The starting design is an antibody Fv modelled against a gamma-glutamylcyclotransferase family protein from the Terrabacteria group. Every structure and binding outcome here is computed, not measured.

Target sequence: MERVFVYGTLKRGERNHALVAGRVQRVVPGYAEGFALYHLPAGGERPYAYPAMVRGEGRVYGEVLFLPGEALPLLDALEEEGEEYRRERILVHTEEGPMEAWAYLYLRDLGEALPLPKGVWPP

Starting design: VH: QVQLVQSGAEVKKPGASVKVSCKASGYGSYRYFINWVRQAPGQGLEWMGDILMSYGVIQYDKKFQGRVTMTRDTSISTAYMELSRLRSDDTAVYYCARGVIKRGVLDGMDVWGQGTTVTVSS VL: DIQMTQSPSFLSASVGDRVTITCRASQGIGSVLAWYQQKPEKAPKRLIYASRNLDSGVPSRFSGSGSGTEFTLTISSLQPEDFATYYCQQSDNFLATFGQGTKLEIK

Co-folded model of the target and the binder:
């Protein structure tokens, strides 16, 4: 059983949740400290808007998805792991207490990204 | 650059199984899906399922669940589709086709195999 | 499940004609729609991805448009080699759903 903190298009009700929805065991709301969140608008190479989380000052809100290990390769494919995002273990605070989870940290230049100081995507 | 080459035509009797191979050539990355799509004579395209080549993660269309098995062997860059308990209405051309997620989007199938004709007759 | 409906199912046209084929999704799919051309006894070939982007080597007389639930493929000036069957296909939910096809025949 793997834990994945999602803060963007993979959250329940967001467009990419469908990639893993049939494999999700549990969803627990939570937040991560020590991260900054940005909005990457649609346009150019980006077919739709999605967020970027990077290390920095701030708090990012999202959900912890509980998934079988087979779901990680699907998420790595979606996130172009190692190129656009890097999968790292982070600490997430939830109503059930702190827990470690995988999260996808943005690797590319933020450029024209819009800061999201409230740590909530979509803006 | 990427090619998909499929195994040859098959003639089968009802109740038998058929296993079609699809060999990929291209980059060393296995972070792509091989889709299986069939087309009965005079009919449209019918998606059967896909497999993520890097880790063998599979999904099947509900219509074929229980009769189809998709596997792969990354050492020879080959995907396989096996359809069991064949019926005459399984007579079709079976294609493999590559799908890649780019920027969070699975934009259809950019490379197709040549197709494998499977005829099921008594 | 998302369903894709193409119209028309059959289209008869002459060389030089402007041709439009429509595809409708049963729910919003953003722009996650591809168009394929298939000639008799050949594998399908993708022409357009993400609703409007031409694949490499596809002639500029082909164009795609639309988002949400309504999509079109347009051939601005029909050529003899364009007589084929055309399919739309969505993958917004990471499944593949094809339209039933549009057969384009010479008038």

Binder residues are marked HC (heavy chain) or LC (light chain) and numbered sequentially along each chain; unmarked residues belong to the target. HC Arg31, Phe33, Leu52, Tyr55, Val57 and Ile101 line the target's helical stretch from Glu70 to Leu78. The tip of CDR-H3 meets the loop around Pro47 and Tyr48. LC Phe94 rests against Asn16, Ala18, Leu19 and Leu78, while LC Asp92 forms a salt bridge with Arg15.

Step 1 evaluates HC I101W, which hurts predicted binding. The tryptophan keeps isoleucine's contacts with Ala77 and Leu78 and reaches Leu19. HC Lys102 gains salt bridges to Glu80 and Glu84 but approaches the like-charged Arg108, while HC Arg31, Phe33 and Val57 lose contacts along the helix. The bulky ring may unsettle the wider fit.

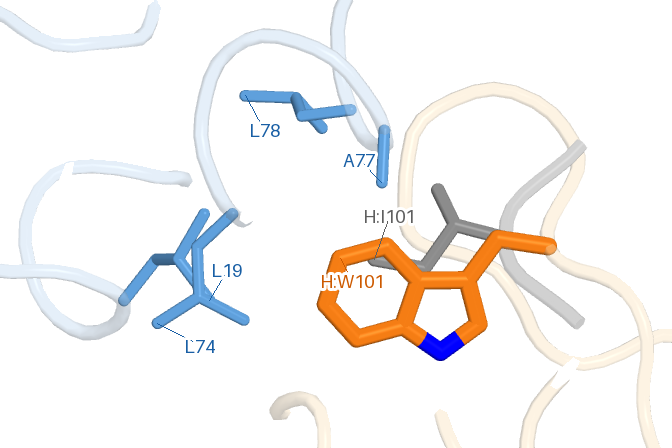
HC I101W with Leu19, Leu74, Ala77 and Leu78, showing the old side chain in gray, the new one in orange and target residues in blue. Each close-up shows one of several predicted models, with close polar atoms joined by dashes; only those that persist from model to model count as bonds in the text.

In step 2, predicted affinity for the HC V57N variant goes down. Asparagine hydrogen-bonds to the Glu70 backbone and still touches Leu74, but gives up Pro73, and HC Ile58 loses its backbone hydrogen bond to Arg23. The new polar bond apparently cannot repay those losses.

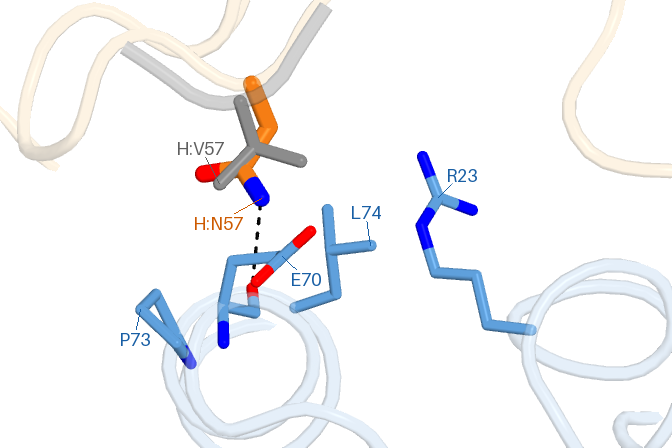
HC V57N with Arg23, Glu70, Pro73 and Leu74.

Step 3, HC F33Y, leaves predicted affinity greatly diminished versus the parent sequence, the best design so far. Phenylalanine lies against Leu74, whereas the variant cannot be placed reliably on the target. An added hydroxyl may be hard to accommodate beside that leucine.

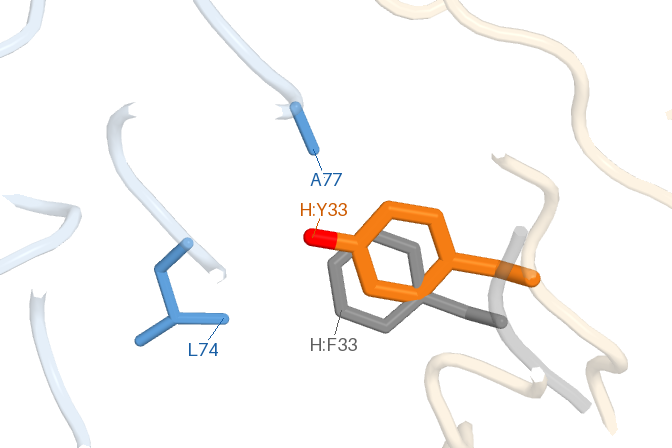
HC F33Y with Leu74 and Ala77.

Step 4 brings HC R103H, with little consequence for predicted complex formation. Histidine keeps the Pro47 contact and the backbone hydrogen bonds to Tyr48 and Glu80. It gives up salt bridges with Glu45 and Glu84, but also escapes the nearby positive charges of Arg46 and Arg108, so the effects may cancel. The arginine stays.

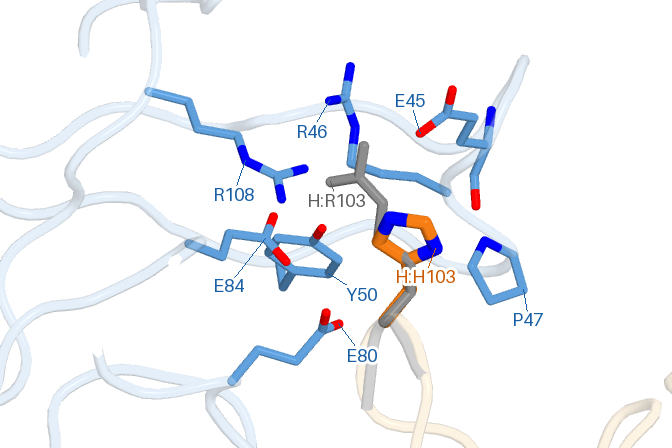
HC R103H amid Glu45, Arg46, Pro47, Glu80, Glu84 and Arg108.

In the modelled complex of step 5, HC V105A binds less favorably than the parent sequence. Valine fits against Pro47 and Tyr48, which the shorter alanine only grazes, and HC Val57 loses Glu70. Those rings seem to need more nonpolar surface than a methyl group offers.

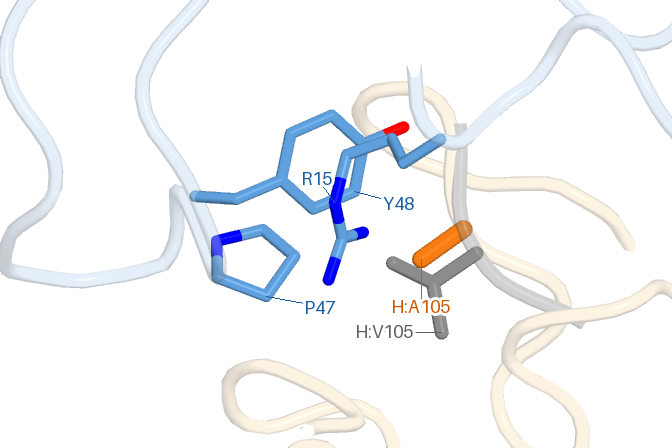
HC V105A with Arg15, Pro47 and Tyr48.

For step 6, LC F94D, the computed binding verdict is much worse. No trustworthy arrangement of the complex emerges. The phenylalanine covers a largely nonpolar patch including Ala18, Leu19 and Leu78, where burying a carboxylate would probably be costly.

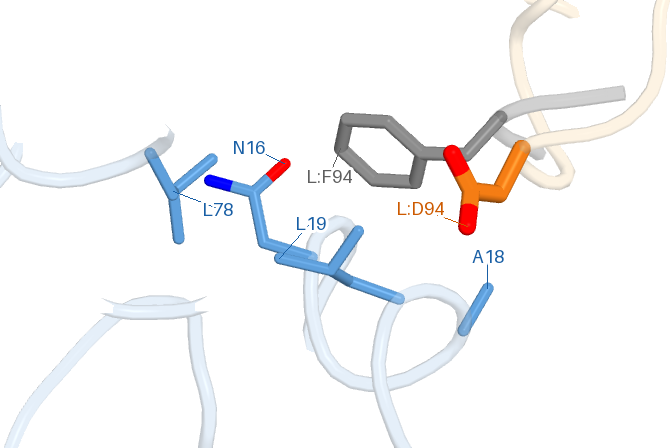
LC F94D, laid onto the earlier design's pose, with Asn16, Ala18, Leu19 and Leu78.

Step 7 evaluates HC G104K, which greatly helps predicted binding. Glycine offers only a backbone hydrogen bond to Tyr48. Lysine keeps it, runs alongside Tyr50, Leu78 and Tyr85, and forms a salt bridge with Glu79. It appears to fill unused space, with a hydrocarbon stem suited to the walls and a positive tip suited to the acid. This swap joins the parent sequence.

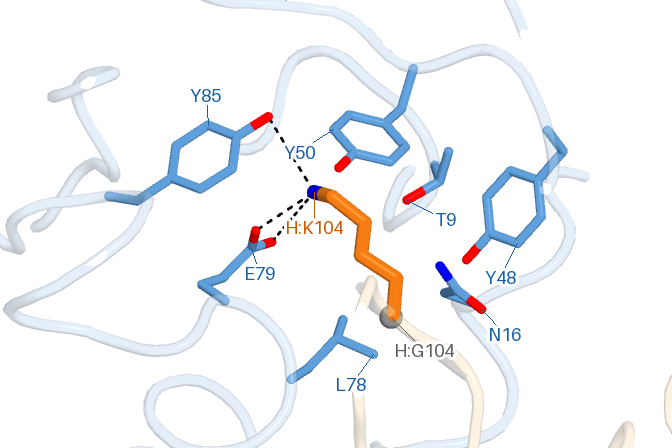
HC G104K with Tyr48, Tyr50, Leu78, Glu79 and Tyr85.

Step 8, HC D107Y, roughly retains the predicted affinity of the parent sequence. Aspartate has no stable target contact, and tyrosine just brushes Pro47. Salt bridges form from HC Lys102 to Glu80 and HC Arg103 to Glu84, while HC Arg31 stops leaning on Glu81. The swap is not adopted at this step.

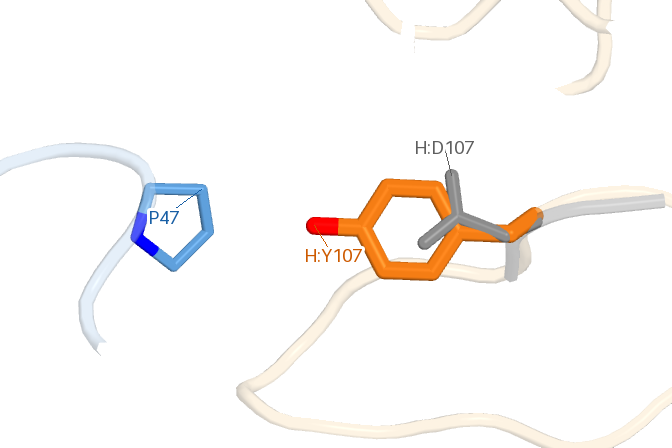
HC D107Y with Pro47.

Step 9 pairs HC Y55R with HC I101W, and the predicted consequence for complex formation is a large loss. Arginine still meets Pro73 and tryptophan again adds Leu19, but HC Arg31, Leu52 and Val57 lose contacts along the helix. The tryptophan was unfavorable alone on an earlier background, though each swap's share here is unknown.

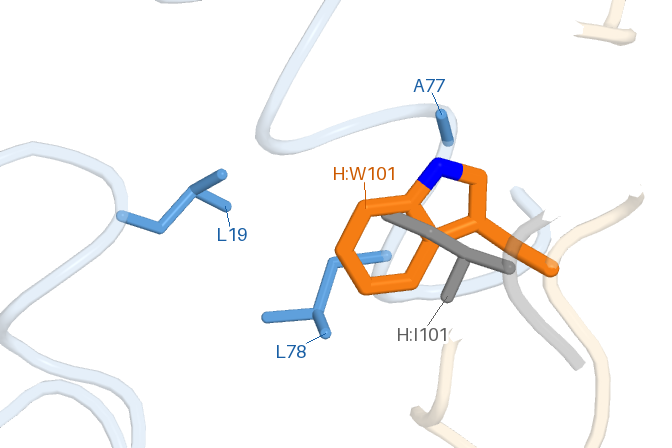
HC I101W with Leu19, Ala77 and Leu78.

In the modelled complex of step 10, the variant with HC F33I and HC K102Y binds far less favorably than the parent sequence. Isoleucine loses the ring's contact with Leu74, while tyrosine, like the lysine before it, only skims Glu80. HC Arg31 also lets go of Asp76 and Glu81. A loosened hold on the helix is plausible, but neither swap is isolated.

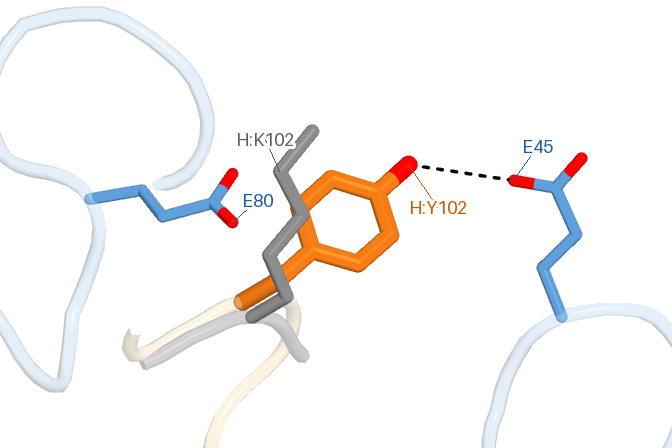
HC K102Y with Glu45 and Glu80.

For step 11, LC V32L, the verdict is that predicted binding worsens. Both side chains make only glancing contact with Arg15, so the contacts do not explain the result.

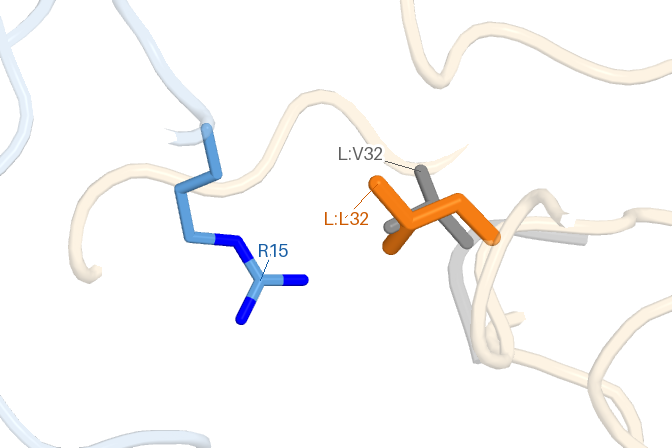
LC V32L with Arg15.

Step 12 evaluates LC F94V, which badly hurts predicted binding. Valine holds Ala18 and Leu19 but falls short of Asn16 and Leu78. LC Ile29 and Val32 pick up contacts with Arg15 and Tyr48, respectively, while HC Arg31 and Arg103 shed some of theirs. Nonpolar character alone seems insufficient here without the ring's reach.

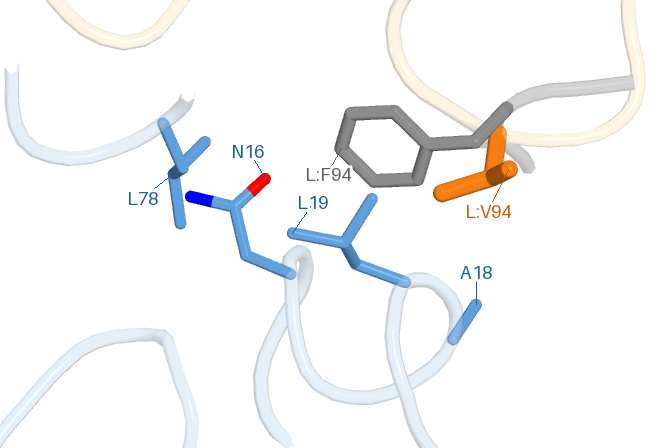
LC F94V with Asn16, Ala18, Leu19 and Leu78.

In step 13, which combines HC D107Y and LC D92Y, predicted affinity goes up. LC Tyr92 trades a salt bridge for close contact with Arg15, a residue that often pairs well with aromatic rings. HC Tyr107 brushes Pro47, HC Arg103 gains the Glu84 salt bridge, and HC Arg31 stops leaning on Glu81. Since HC D107Y alone made little difference, the gain likely comes from LC D92Y or from the combination. Both swaps are carried forward.

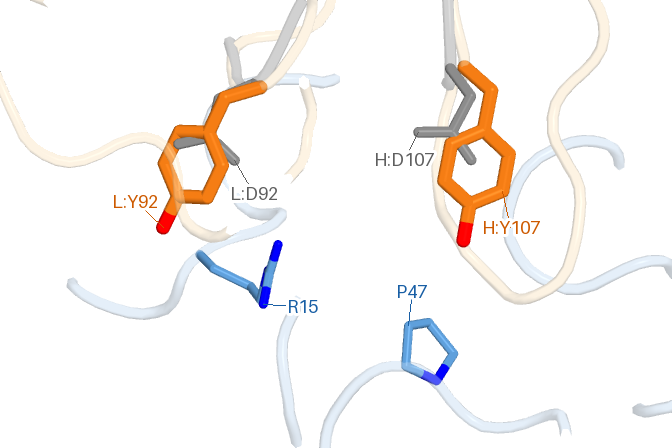
LC D92Y and HC D107Y with Arg15 and Pro47.

Step 14, HC Y30S, leaves predicted affinity about the same. Neither side chain steadily engages the target, which may explain the tolerance, although HC Leu52 slips off Leu74. The parent sequence keeps its tyrosine.

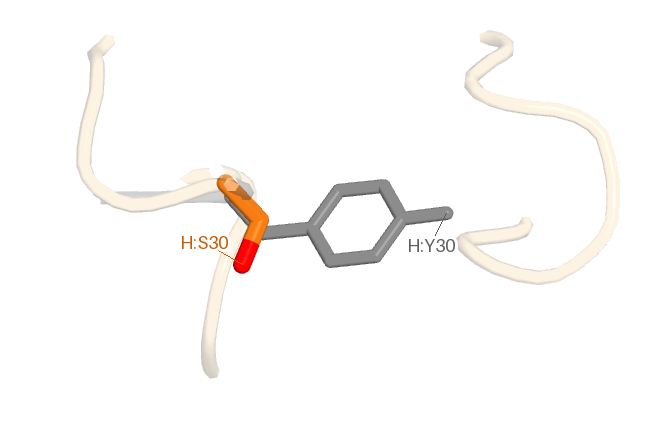
HC Y30S, with no target residue close enough to draw.

Step 15 brings HC G99S, and its predicted consequence for complex formation is a gain. Neither residue has a lasting target contact, so the interface offers no explanation. Serine is less flexible than glycine and might steady the base of CDR-H3. It enters the parent sequence.

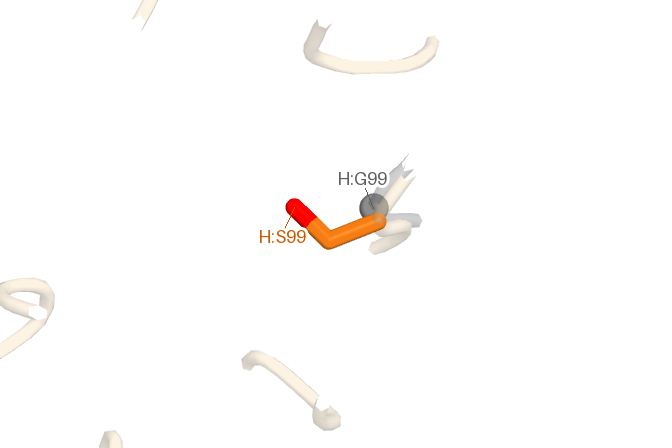
HC G99S, with no target residue near enough to show.

In the modelled complex of step 16, HC I101M binds about as favorably as the parent sequence. Methionine covers Ala77 and Leu78 as isoleucine does, suggesting that a flexible chain of similar size also fits. HC Arg31 exchanges Asp76 for Glu80 and a salt bridge with Glu83, and HC Tyr30 takes over its hydrogen bond to the Glu81 backbone. Isoleucine stays.

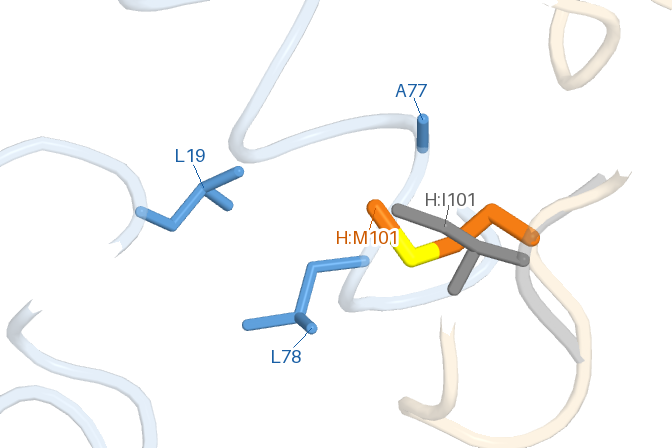
HC I101M with Leu19, Ala77 and Leu78.

The best design overall carries HC G99S, HC G104K, HC D107Y and LC D92Y. Its predicted binding is far better than that of the start, and its interface is modelled with confidence.

Final design: VH: QVQLVQSGAEVKKPGASVKVSCKASGYGSYRYFINWVRQAPGQGLEWMGDILMSYGVIQYDKKFQGRVTMTRDTSISTAYMELSRLRSDDTAVYYCARSVIKRKVLYGMDVWGQGTTVTVSS VL: DIQMTQSPSFLSASVGDRVTITCRASQGIGSVLAWYQQKPEKAPKRLIYASRNLDSGVPSRFSGSGSGTEFTLTISSLQPEDFATYYCQQSYNFLATFGQGTKLEIK

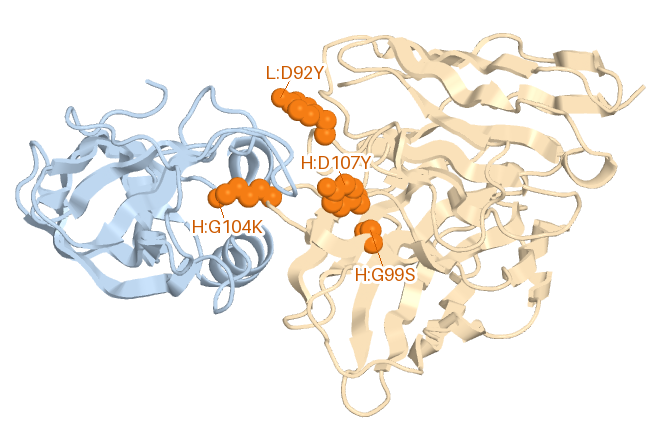
The whole final complex, with the target in pale blue, the binder in pale orange and side chains that differ from the start as orange spheres.

Against this target, the predictions favor a long, positive side chain at HC 104, where lysine passes Tyr50, Leu78 and Tyr85 to reach Glu79. They favor phenylalanine at both LC 94, spanning Leu19 and Leu78, and HC 33, against Leu74. Moderate nonpolar side chains suit the surrounding positions: valine at HC 57 and HC 105, and isoleucine or methionine at HC 101. Tyrosine at LC 92 against Arg15 does well in the company of HC Tyr107, as does serine at HC 99, while HC 103 accepts arginine or histidine.

The predictions argue against shrinking or charging LC 94, adding a hydroxyl at HC 33, placing asparagine at HC 57, trimming HC 105, and enlarging HC 101 to tryptophan or LC 32 to leucine. Added contacts look most promising when the existing hold on the helix from Pro73 to Leu78 is preserved.